# Side-chain replacements in a nanobody against a Dysgonomonas toxin

A glutamate on a target helix stood out at this site, because all three CDR loops of the starting nanobody reached it. Around it lay further acidic residues, a phenylalanine and a leucine, with the target's N-terminal strand alongside. The target was a type II toxin-antitoxin system RelE/ParE family toxin from Dysgonomonas.

Target sequence: MKVVYHRNVAEYLNELVDILYDKEYFGFKEFAYDYVDWIFEQIELSIHRKVKKQAPRHFEKYSQGLSYVVYKRNSNTSWYVFFLKQEDTYLIFYIGNNHNCAQYF

Starting nanobody (VHH, 124 residues): QVKLEESGGGLVQAGGSLRLSCAASERSENYYKMAWFRQAPGAEREFVAVIRFDGGRTYYADSVKGRFTISRDNAKVTVYLQMNNLKREDTAVYFCAVFERPTTDDVLTVYIYWGQGTQVTVSS

Co-folded model of the target and the binder:
Amino acid sequence: MKVVYHRNVAEYLNELVDILYDKEYFGFKEFAYDYVDWIFEQIELSIHRKVKKQAPRHFEKYSQGLSYVVYKRNSNTSWYVFFLKQEDTYLIFYIGNNHNCAQYF
Amino acid sequence: QVKLEESGGGLVQAGGSLRLSCAASERSENYYKMAWFRQAPGAEREFVAVIRFDGGRTYYADSVKGRFTISRDNAKVTVYLQMNNLKREDTAVYFCAVFERPTTDDVLTVYIYWGQGTQVTVSS
């Protein structure tokens, strides 16, 4: 099994550490790393068993025929992962939270 | 390609314990975590526990928290699963996995390599 993150997705997740750190009241960068690690772990540990749903047309700008899954972090935050499955490979084209994505559903 | 060999499976009564072991055939600096998964008949393979190599952080499926403990041998690419207070619903083939991130610049790729599995059967 293989998971491939599009370069823009990998860059976003690396930048997300700094974004979360700047927003964290206590200023501990470890919590931002842990949060982003949680996103990677949700994908890598469970994407193969999640029910696939067809992505809304808005997301076709990243690729045609995308599926998506949702990972709930807490009551206010969910992460949307958009991908293609090709045999044993999951190609991750876009990741966003509900503030980026929910308006297009 | 890396081979993973699980051992320690078997038949145990409910409330009993087992310890699973998994060893990788080779080392790589690109291996960064190991995990246990399980598959019951007619079900998809589900996550059980994971341990990261950089600091030993662990994460567990809700169904096994407080009963199962994942650990590793720091000197080897070897992972253990201590399973206590076993229940009938823990009956499955248990698979070891190792996760590899090769150093490629253009994309982030994670390779996941599976063992052949070891049977755990919990009787009433």
């Amino acid at each position: 099994m293989k998971v491939v993150y599009h370069r823009n997705v990998a860059e976003y997740l690396n930048e997300l550490v700094d974004i979360l750190y700047d927003k964290e009241y206590f200023g501990f960068k470890e919590f931002a790393y842990d949060y982003v690690d949680w996103i990677f772990e949700q994908i890598e540990l469970s994407i193969h068993r999640k029910v696939k749903k067809q992505a809304p047309r808005h997301f076709e700008k990243y690729s045609q025929g995308l599926s998506y899954v949702v990972y709930k972090r807490n009551s206010n935050t969910s992460w949307y992962v958009f991908f293609l499955k090709q045999e044993d490979t999951y190609l991750i084209f876009y990741i966003g939270n509900n503030h980026n994505c929910a308006q297009y559903f | 390609q890396v081979k993973l060999e699980e051992s320690g499976g078997g038949l145990v009564q409910a409330g009993g314990s087992l310890r699973l072991s998994c060893a990788a055939s080779e080392r790589s600096e690109n291996y960064y975590k190991m995990a246990w998964f399980r598959q019951a008949p007619g079900a998809e393979r589900e996550f059980v526990a994971v341990i990261r190599f950089d600091g030993g952080r662990t994460y567990y499926a809700d169904s096994v928290k407080g009963r199962f403990t994942i650990s590793r041998d720091n000197a080897k690419v070897t992972v253990y699963l201590q399973m206590n207070n076993l229940k009938r619903e823990d009956t499955a083939v248990y698979f070891c996995a190792v996760f590899e991130r090769p150093t490629t610049d253009d994309v982030l790729t994670v390779y996941i390599y599976w063992g052949q599995g070891t049977q755990v059967t919990v009787s009433s």

Every structure and binding outcome here was predicted by computer, and none was measured. Numbering ran sequentially along each chain, without an antibody scheme.

That glutamate, target Glu44, met binder Tyr32 and Lys33 from CDR1 and Val110 from CDR3. Binder residues 108 to 112 paired with the target's strand through backbone hydrogen bonds, while binder Phe37, Phe47 and Phe99 gathered around target Leu45. At each step, a script made replacements in the reference, the best design so far.

## Step 1: p.Lys33Ser + p.Asp106Glu

The p.Lys33Ser + p.Asp106Glu variant was predicted to bind the target worse. Binder Lys33 had formed a salt bridge with target Glu44, whereas Asp106 in CDR3 had only grazed target Arg7. The variant could not be placed reliably. A short, neutral serine cannot form that bridge, so the lost charge was a plausible cause, though it was not tested alone. The starting design remained the reference.

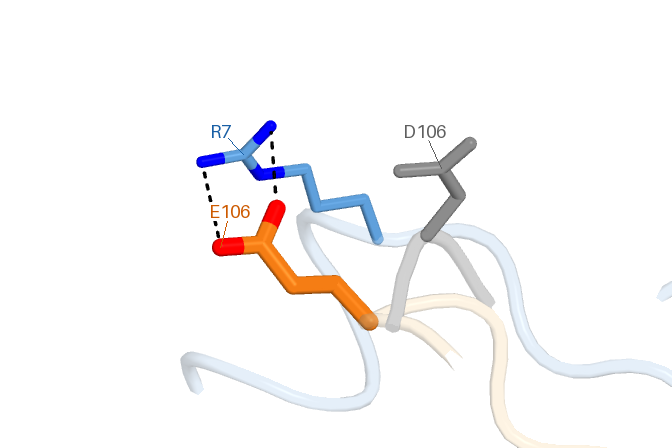
Binder p.Asp106Glu is shown with the old side chain in gray, the new one in orange and target Arg7 in blue. Here and below, any dashes link polar atoms that lie close in one sampled model; the text goes by what most predictions agree on, which may be fewer bonds.

## Step 2: p.Leu108Asp + p.Val110His + p.Tyr111Ala

Under p.Leu108Asp + p.Val110His + p.Tyr111Ala, modelled affinity for the target fell sharply. In CDR3, Leu108 had rested against target Tyr5 and Phe40, Val110 against target Glu44, and Tyr111 against target Lys2. The first two also made backbone hydrogen bonds to target Tyr5 and Val3, respectively. No dependable pose emerged. A charge at a hydrophobic contact, together with reshaped neighbours, may have disrupted the strand pairing. Nothing was kept.

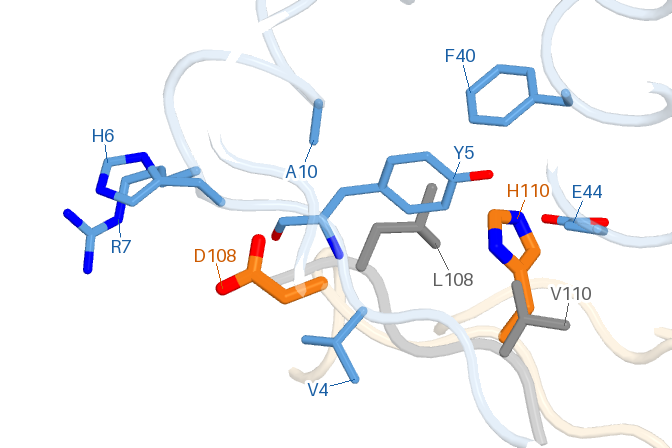
Binder p.Leu108Asp + p.Val110His is shown with target residues including Tyr5, Ala10, Phe40 and Glu44.

## Step 3: p.Arg57His + p.Asp106Phe + p.Val110Ile

Predicted affinity for the p.Arg57His + p.Asp106Phe + p.Val110Ile variant dropped steeply, and the reference stood. Arg57 in CDR2 had formed a salt bridge with target Asp34, which a shorter, mostly neutral histidine would struggle to keep. Binder position 106 gained a ring near target Arg7, and position 110 an extra carbon where valine had met target Glu44. Without a trustworthy pose, lost charge and crowding both remained conjectures.

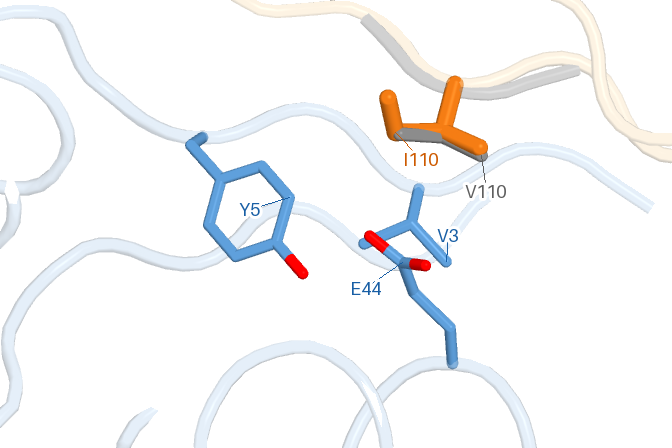
Binder p.Val110Ile is shown with target Val3, Tyr5 and Glu44.

## Step 4: p.Arg57Leu + p.Arg101Pro + p.Tyr111Phe

The p.Arg57Leu + p.Arg101Pro + p.Tyr111Phe variant was predicted to bind far worse and was discarded. Its placement was uncertain. Leucine could not replace binder Arg57's salt bridge to target Asp34. Binder Arg101 had only brushed target Phe40 and Glu44, but proline restricts the backbone and might have reshaped CDR3. Phenylalanine at binder position 111 kept the ring that had met target Lys2 and lost only the hydroxyl.

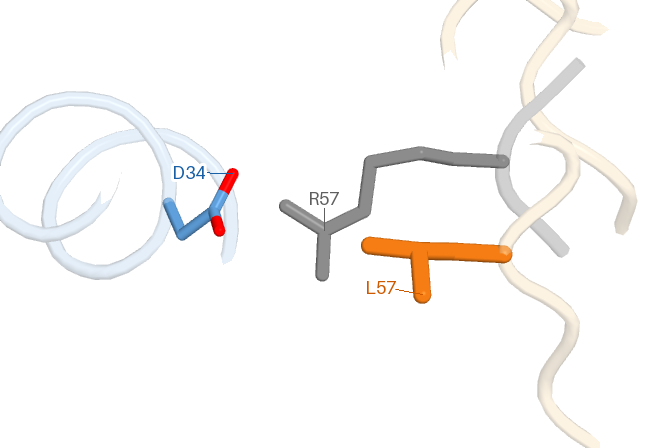
Binder p.Arg57Leu is shown with target Asp34.

## Step 5: p.Tyr32Asp + p.Arg57Lys + p.Phe99Asp

Under p.Tyr32Asp + p.Arg57Lys + p.Phe99Asp, computed affinity fell a long way, leaving the reference unchanged. Binder Tyr32 had hydrogen-bonded to target Glu44, and Phe99 in CDR3 had lain against target Leu45. Lysine at binder position 57 preserved the charge that had paired with target Asp34. No convincing complex was obtained. One likely cost was offering the target's leucine a carboxylate in place of an aromatic ring.

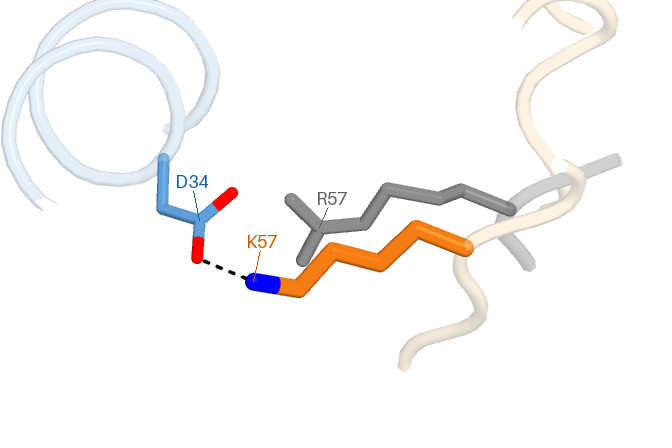
Binder p.Arg57Lys is shown with target Asp34.

## Step 6: p.Arg101Thr + p.Thr109Ser + p.Val110Asn

Predicted affinity for the p.Arg101Thr + p.Thr109Ser + p.Val110Asn variant went down sharply, and it was dropped. Binder Thr109 had contacted target Lys2 and Val4, while Arg101 had made only marginal contact. Serine removed a methyl group, and asparagine put a polar amide at strand-pairing position 110. The pose was unresolved, but the loss of nonpolar, β-branched residues, which favor extended backbones, could have weakened this stretch of CDR3.

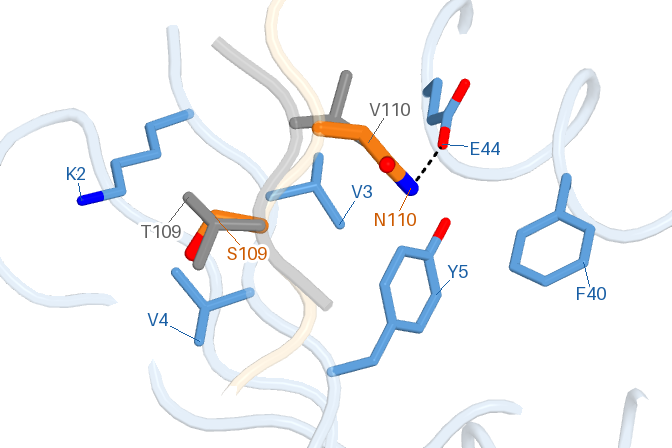
Binder p.Thr109Ser + p.Val110Asn is shown with target Lys2 to Tyr5, Phe40 and Glu44.

## Step 7: p.Thr109Val + p.Tyr111Ala + p.Ile112Tyr

The p.Thr109Val + p.Tyr111Ala + p.Ile112Tyr variant was expected to bind far worse and was not retained. Binder Ile112 had held target Met1 through both packing and a backbone hydrogen bond. Tyrosine added bulk there, while alanine removed the neighbouring ring that had met target Lys2. Those changes seemed more disruptive than valine, which resembles threonine in shape, but there was no reliable pose to check this against.

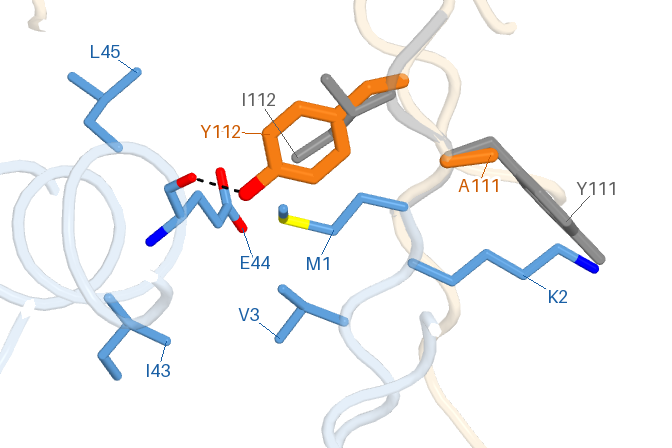
Binder p.Tyr111Ala + p.Ile112Tyr is shown with target Met1 to Val3 and Ile43 to Leu45.

## Step 8: p.Lys33Arg + p.Leu108Ile

Under p.Lys33Arg + p.Leu108Ile, predicted affinity for the target went up. Binder Lys33 had bridged only to target Glu44. Arg33 formed salt bridges with target Asp37, Glu41 and Glu44 and also lay against Glu41, its broad guanidinium group apparently suiting the clustered acids.

Binder Ile108 kept the backbone bond to target Tyr5 and the packing against Tyr5 and Phe40, and it also reached target Ala10. Elsewhere, Arg52 in CDR2, already paired with target Asp37, gained a bridge to Asp34. Either replacement could have driven the gain, and both entered the new reference.

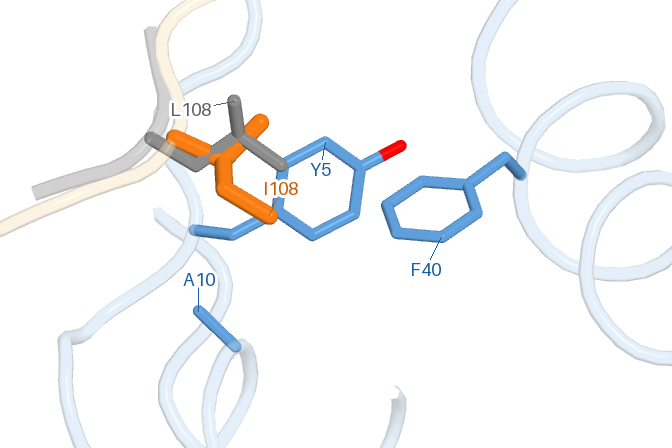
Binder p.Leu108Ile is shown with target Tyr5, Ala10 and Phe40.

## Step 9: p.Val50Gln + p.Arg57Gly + p.Arg101Glu

Predicted affinity for the p.Val50Gln + p.Arg57Gly + p.Arg101Glu variant fell far below that of the reference, which was retained. Val50 in CDR2 had made a hydrophobic contact with target Leu45, a poor match for polar glutamine. Glycine removed the side chain that had bridged to target Asp34, and glutamate reversed a charge near target Phe40. The complex was poorly defined, although a more negative binder would plausibly suit this acidic surface less well.

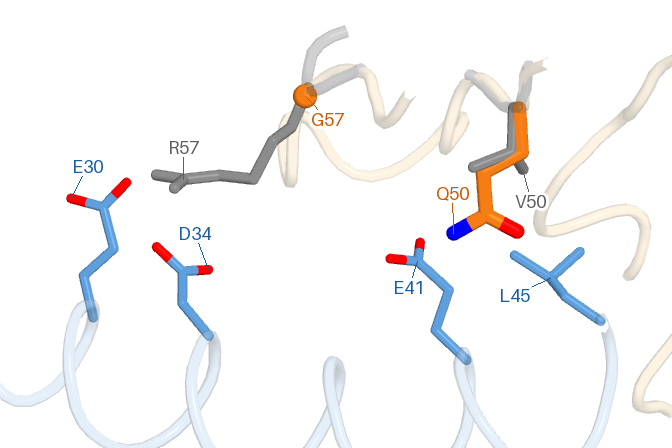
Binder p.Val50Gln + p.Arg57Gly, laid onto the earlier design's pose, is shown with target Glu30, Asp34, Glu41 and Leu45.

## Step 10: p.Tyr32His + p.Thr109Asp

The p.Tyr32His + p.Thr109Asp variant was modelled as binding far worse and was set aside. Histidine replaced the binder tyrosine that had hydrogen-bonded to target Glu44. Binder Thr109 had rested on target Lys2, so aspartate might have offered a charge partner, yet no credible pose appeared. Aspartate's poor fit to β-strands was one possible explanation.

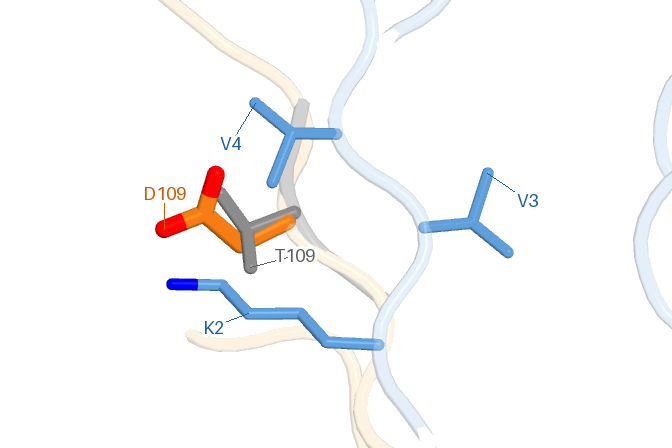
Binder p.Thr109Asp is shown with target Lys2, Val3 and Val4.

## Step 11: p.Tyr32Lys + p.Val50Pro + p.Arg101Leu

Under p.Tyr32Lys + p.Val50Pro + p.Arg101Leu, expected affinity dropped heavily, and the reference stayed. Lysine at binder position 32 could in principle have paired with target Glu44, and leucine replaced an arginine that only skimmed target Phe40. Proline, lacking a backbone NH, may have distorted the binder where Val50 had met target Leu45. The predicted complex was too uncertain to tell.

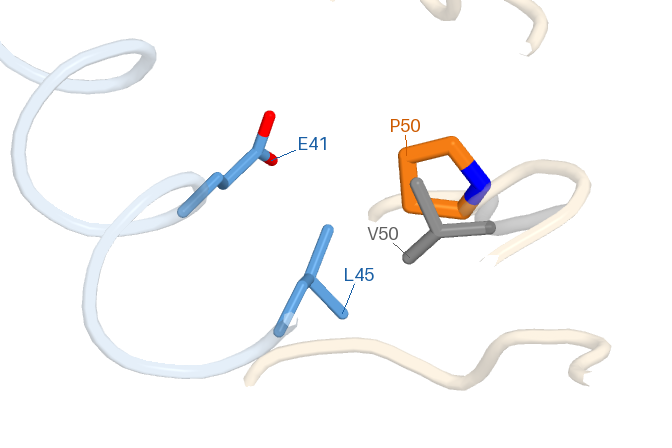
Binder p.Val50Pro is shown with target Glu41 and Leu45.

## Step 12: p.Tyr32Glu + p.Asp106Gln + p.Thr109Ile

Predicted affinity for the p.Tyr32Glu + p.Asp106Gln + p.Thr109Ile variant rose, making it the reference. Binder Ile109 leaned on target Val4, whereas threonine had contacted Lys2. Binder Gln106, like the aspartate before it, scarcely reached target Arg7. Binder Glu32 exchanged a hydrogen bond to target Glu44 for a nearby like charge, which would normally be unfavorable. Hydrophobic packing at position 109 may have outweighed that cost, but the effects were not separated.

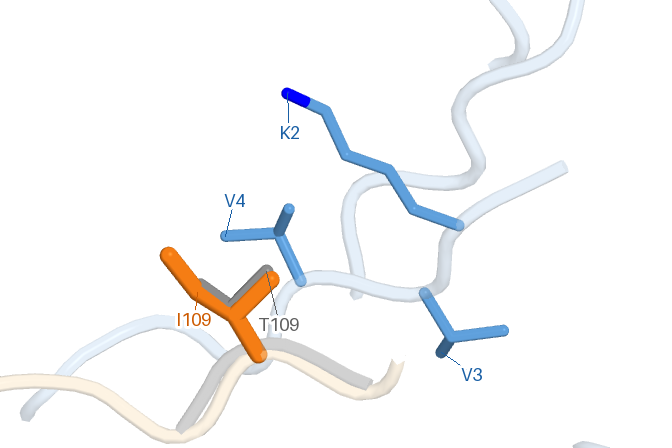
Binder p.Thr109Ile is shown with target Lys2, Val3 and Val4.

## Step 13: p.Thr103Val + p.Gln106Glu + p.Ile109Val

The p.Thr103Val + p.Gln106Glu + p.Ile109Val variant was predicted to bind the target better. Binder Glu106 now lay against target Arg7, perhaps helped by combining glutamine's reach with a complementary charge. Binder Val109 kept the contact with target Val4, and position 103 in CDR3 had no lasting target contact before or after. All three were carried forward. Glu106 and Val109 had appeared in losing variants at steps 1 and 7, a reminder that a combination's outcome need not apply to each member.

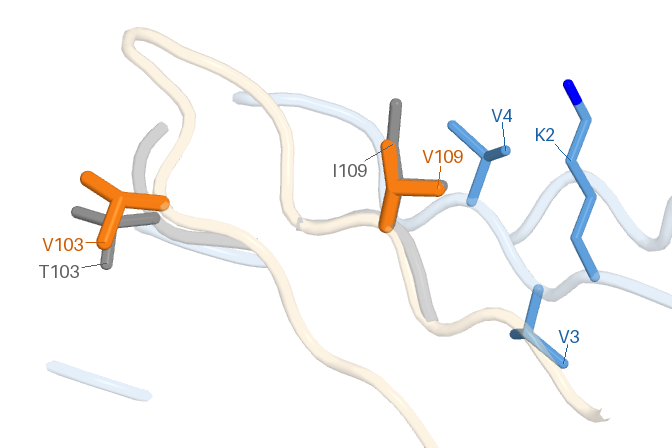
Binder p.Thr103Val + p.Ile109Val is shown with target Lys2, Val3 and Val4.

## Step 14: p.Tyr59Lys + p.Val109Asn + p.Val110Leu

Under p.Tyr59Lys + p.Val109Asn + p.Val110Leu, computed affinity fell steeply, and the reference held. Tyr59 in CDR2 had only glancing contact with target Glu41, Gln42 and Leu45. Binder Val109 had met target Val4, and Val110 had paired with target Val3 while resting on Glu44. No secure pose was found. As in step 6, removing adjacent β-branched residues may have unsettled the strand pairing.

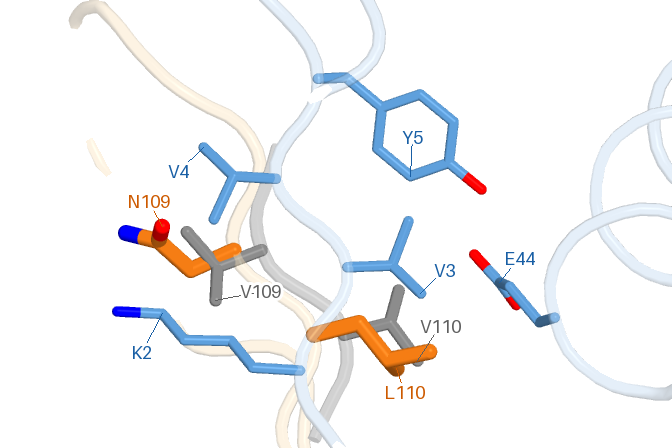
Binder p.Val109Asn + p.Val110Leu is shown with target Lys2 to Tyr5 and Glu44.

## Step 15: p.Glu29Leu + p.Arg57Lys

Predicted affinity for the p.Glu29Leu + p.Arg57Lys variant went down greatly, so neither replacement was kept. Binder Arg57 had no stable target contact in this reference, whereas Lys57 bridged to target Glu30 and Asp34 and lay against the latter. Position 29 in CDR1 made no consistent contact in either form. Elsewhere, framework Phe37 and Arg45 lost their packing and backbone hydrogen bond, respectively, with target His48, and binder Glu106 lost its packing against target Arg7. The new bridges may have come with a shift that cost more than it gained.

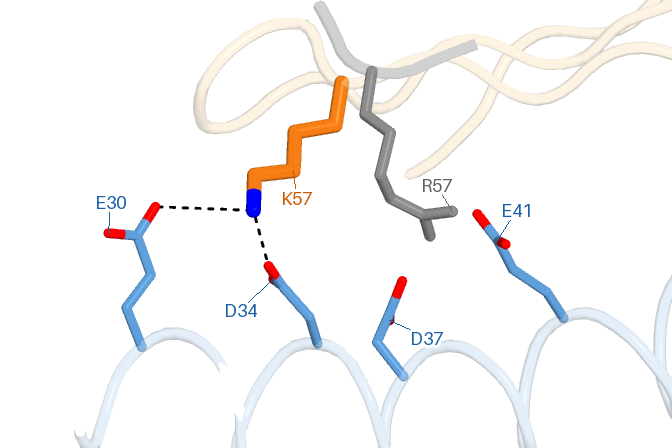
Binder p.Arg57Lys is shown with target Glu30, Asp34, Asp37 and Glu41.

## Step 16: p.Arg57Lys + p.Asp105Glu + p.Val107Ala

The p.Arg57Lys + p.Asp105Glu + p.Val107Ala variant was predicted to bind far worse and was rejected. Binder Lys57 again bridged to target Asp34, while position 105 still lacked a stable contact. Val107 in CDR3 had rested against target Val4 and His6, but alanine merely brushed Val4 and Tyr5. Binder Val109 gained contact with target Lys2, and Glu106 lost its packing against target Arg7. Looser CDR3 packing was a plausible cause, although Lys57 could also have contributed.

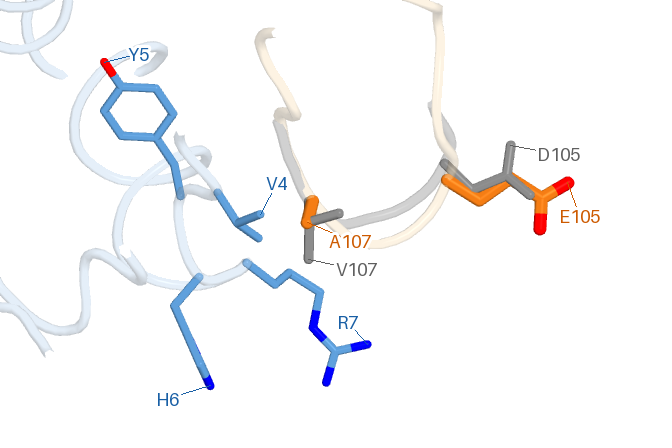
Binder p.Asp105Glu + p.Val107Ala is shown with target Val4, Tyr5, His6 and Arg7.

## Step 17: p.Val50Met + p.Glu106Tyr + p.Val107Gln

Under p.Val50Met + p.Glu106Tyr + p.Val107Gln, modelled affinity went down, and the reference was kept. Binder Met50 contacted target Glu41 instead of Leu45. Binder Arg33 lost its bridges to target Asp37 and Glu41 and its packing against Glu41, possibly displaced by the longer methionine. Binder Tyr106 still met target Arg7, and Val109 picked up target Lys2. Binder Gln107, however, traded valine's packing for faint contacts with target Val4 to Arg7 and Ala10.

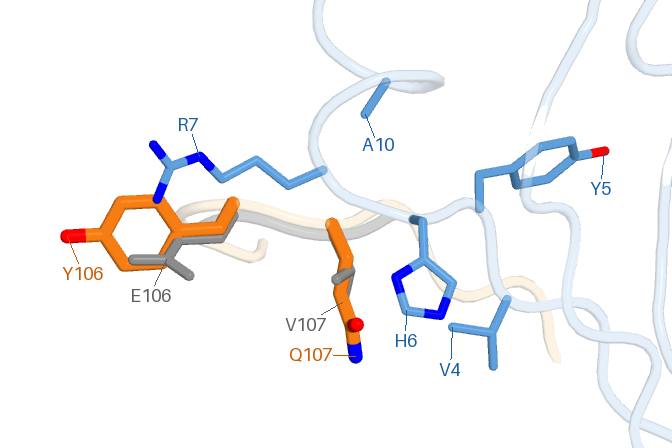
Binder p.Glu106Tyr + p.Val107Gln is shown with target Val4 to Arg7 and Ala10.

## The final design

The step 13 reference was the best overall and was predicted to bind far better than the start. It carried p.Tyr32Glu + p.Lys33Arg + p.Thr103Val + p.Asp106Glu + p.Leu108Ile + p.Thr109Val, and its interface was modelled with confidence.

Final sequence: QVKLEESGGGLVQAGGSLRLSCAASERSENYERMAWFRQAPGAEREFVAVIRFDGGRTYYADSVKGRFTISRDNAKVTVYLQMNNLKREDTAVYFCAVFERPVTDEVIVVYIYWGQGTQVTVSS

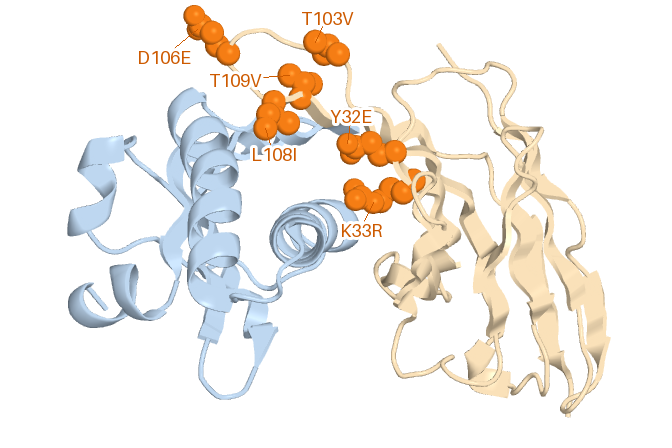
The whole final complex is shown with the target in pale blue, the binder in pale orange and side chains differing from the start as orange spheres.

## What this target wants from a binder

The predictions favored a CDR3 strand pairing with target Tyr5, Val3 and Met1 through binder positions 108, 110 and 112. Nonpolar, β-branched side chains suited this stretch: Val107, Ile108, valine or isoleucine at 109, Val110 and Ile112. Binder Tyr111 against target Lys2 and binder Glu106 against target Arg7 completed it.

Along the target's acidic helix, the predictions favored arginines at binder positions 33 and 52. They also favored a hydrophobic surround for target Leu45, built from binder Phe37, Phe47, Phe99 and a compact Val50, with framework contacts to target His48 and Arg49 intact.

The predictions argued against aspartate or asparagine within the pairing strand, and against gaining salt bridges at the expense of existing packing. Every variant that replaced binder Arg57, Arg101, Val110 or Tyr111 was predicted to bind far worse, even with conservative choices, although Arg57 had no steady contact in the final model. Binder Glu32 and Val103 were carried along without contacts that explained a benefit. No replacement was tested alone, so each of these preferences remained an inference from combinations.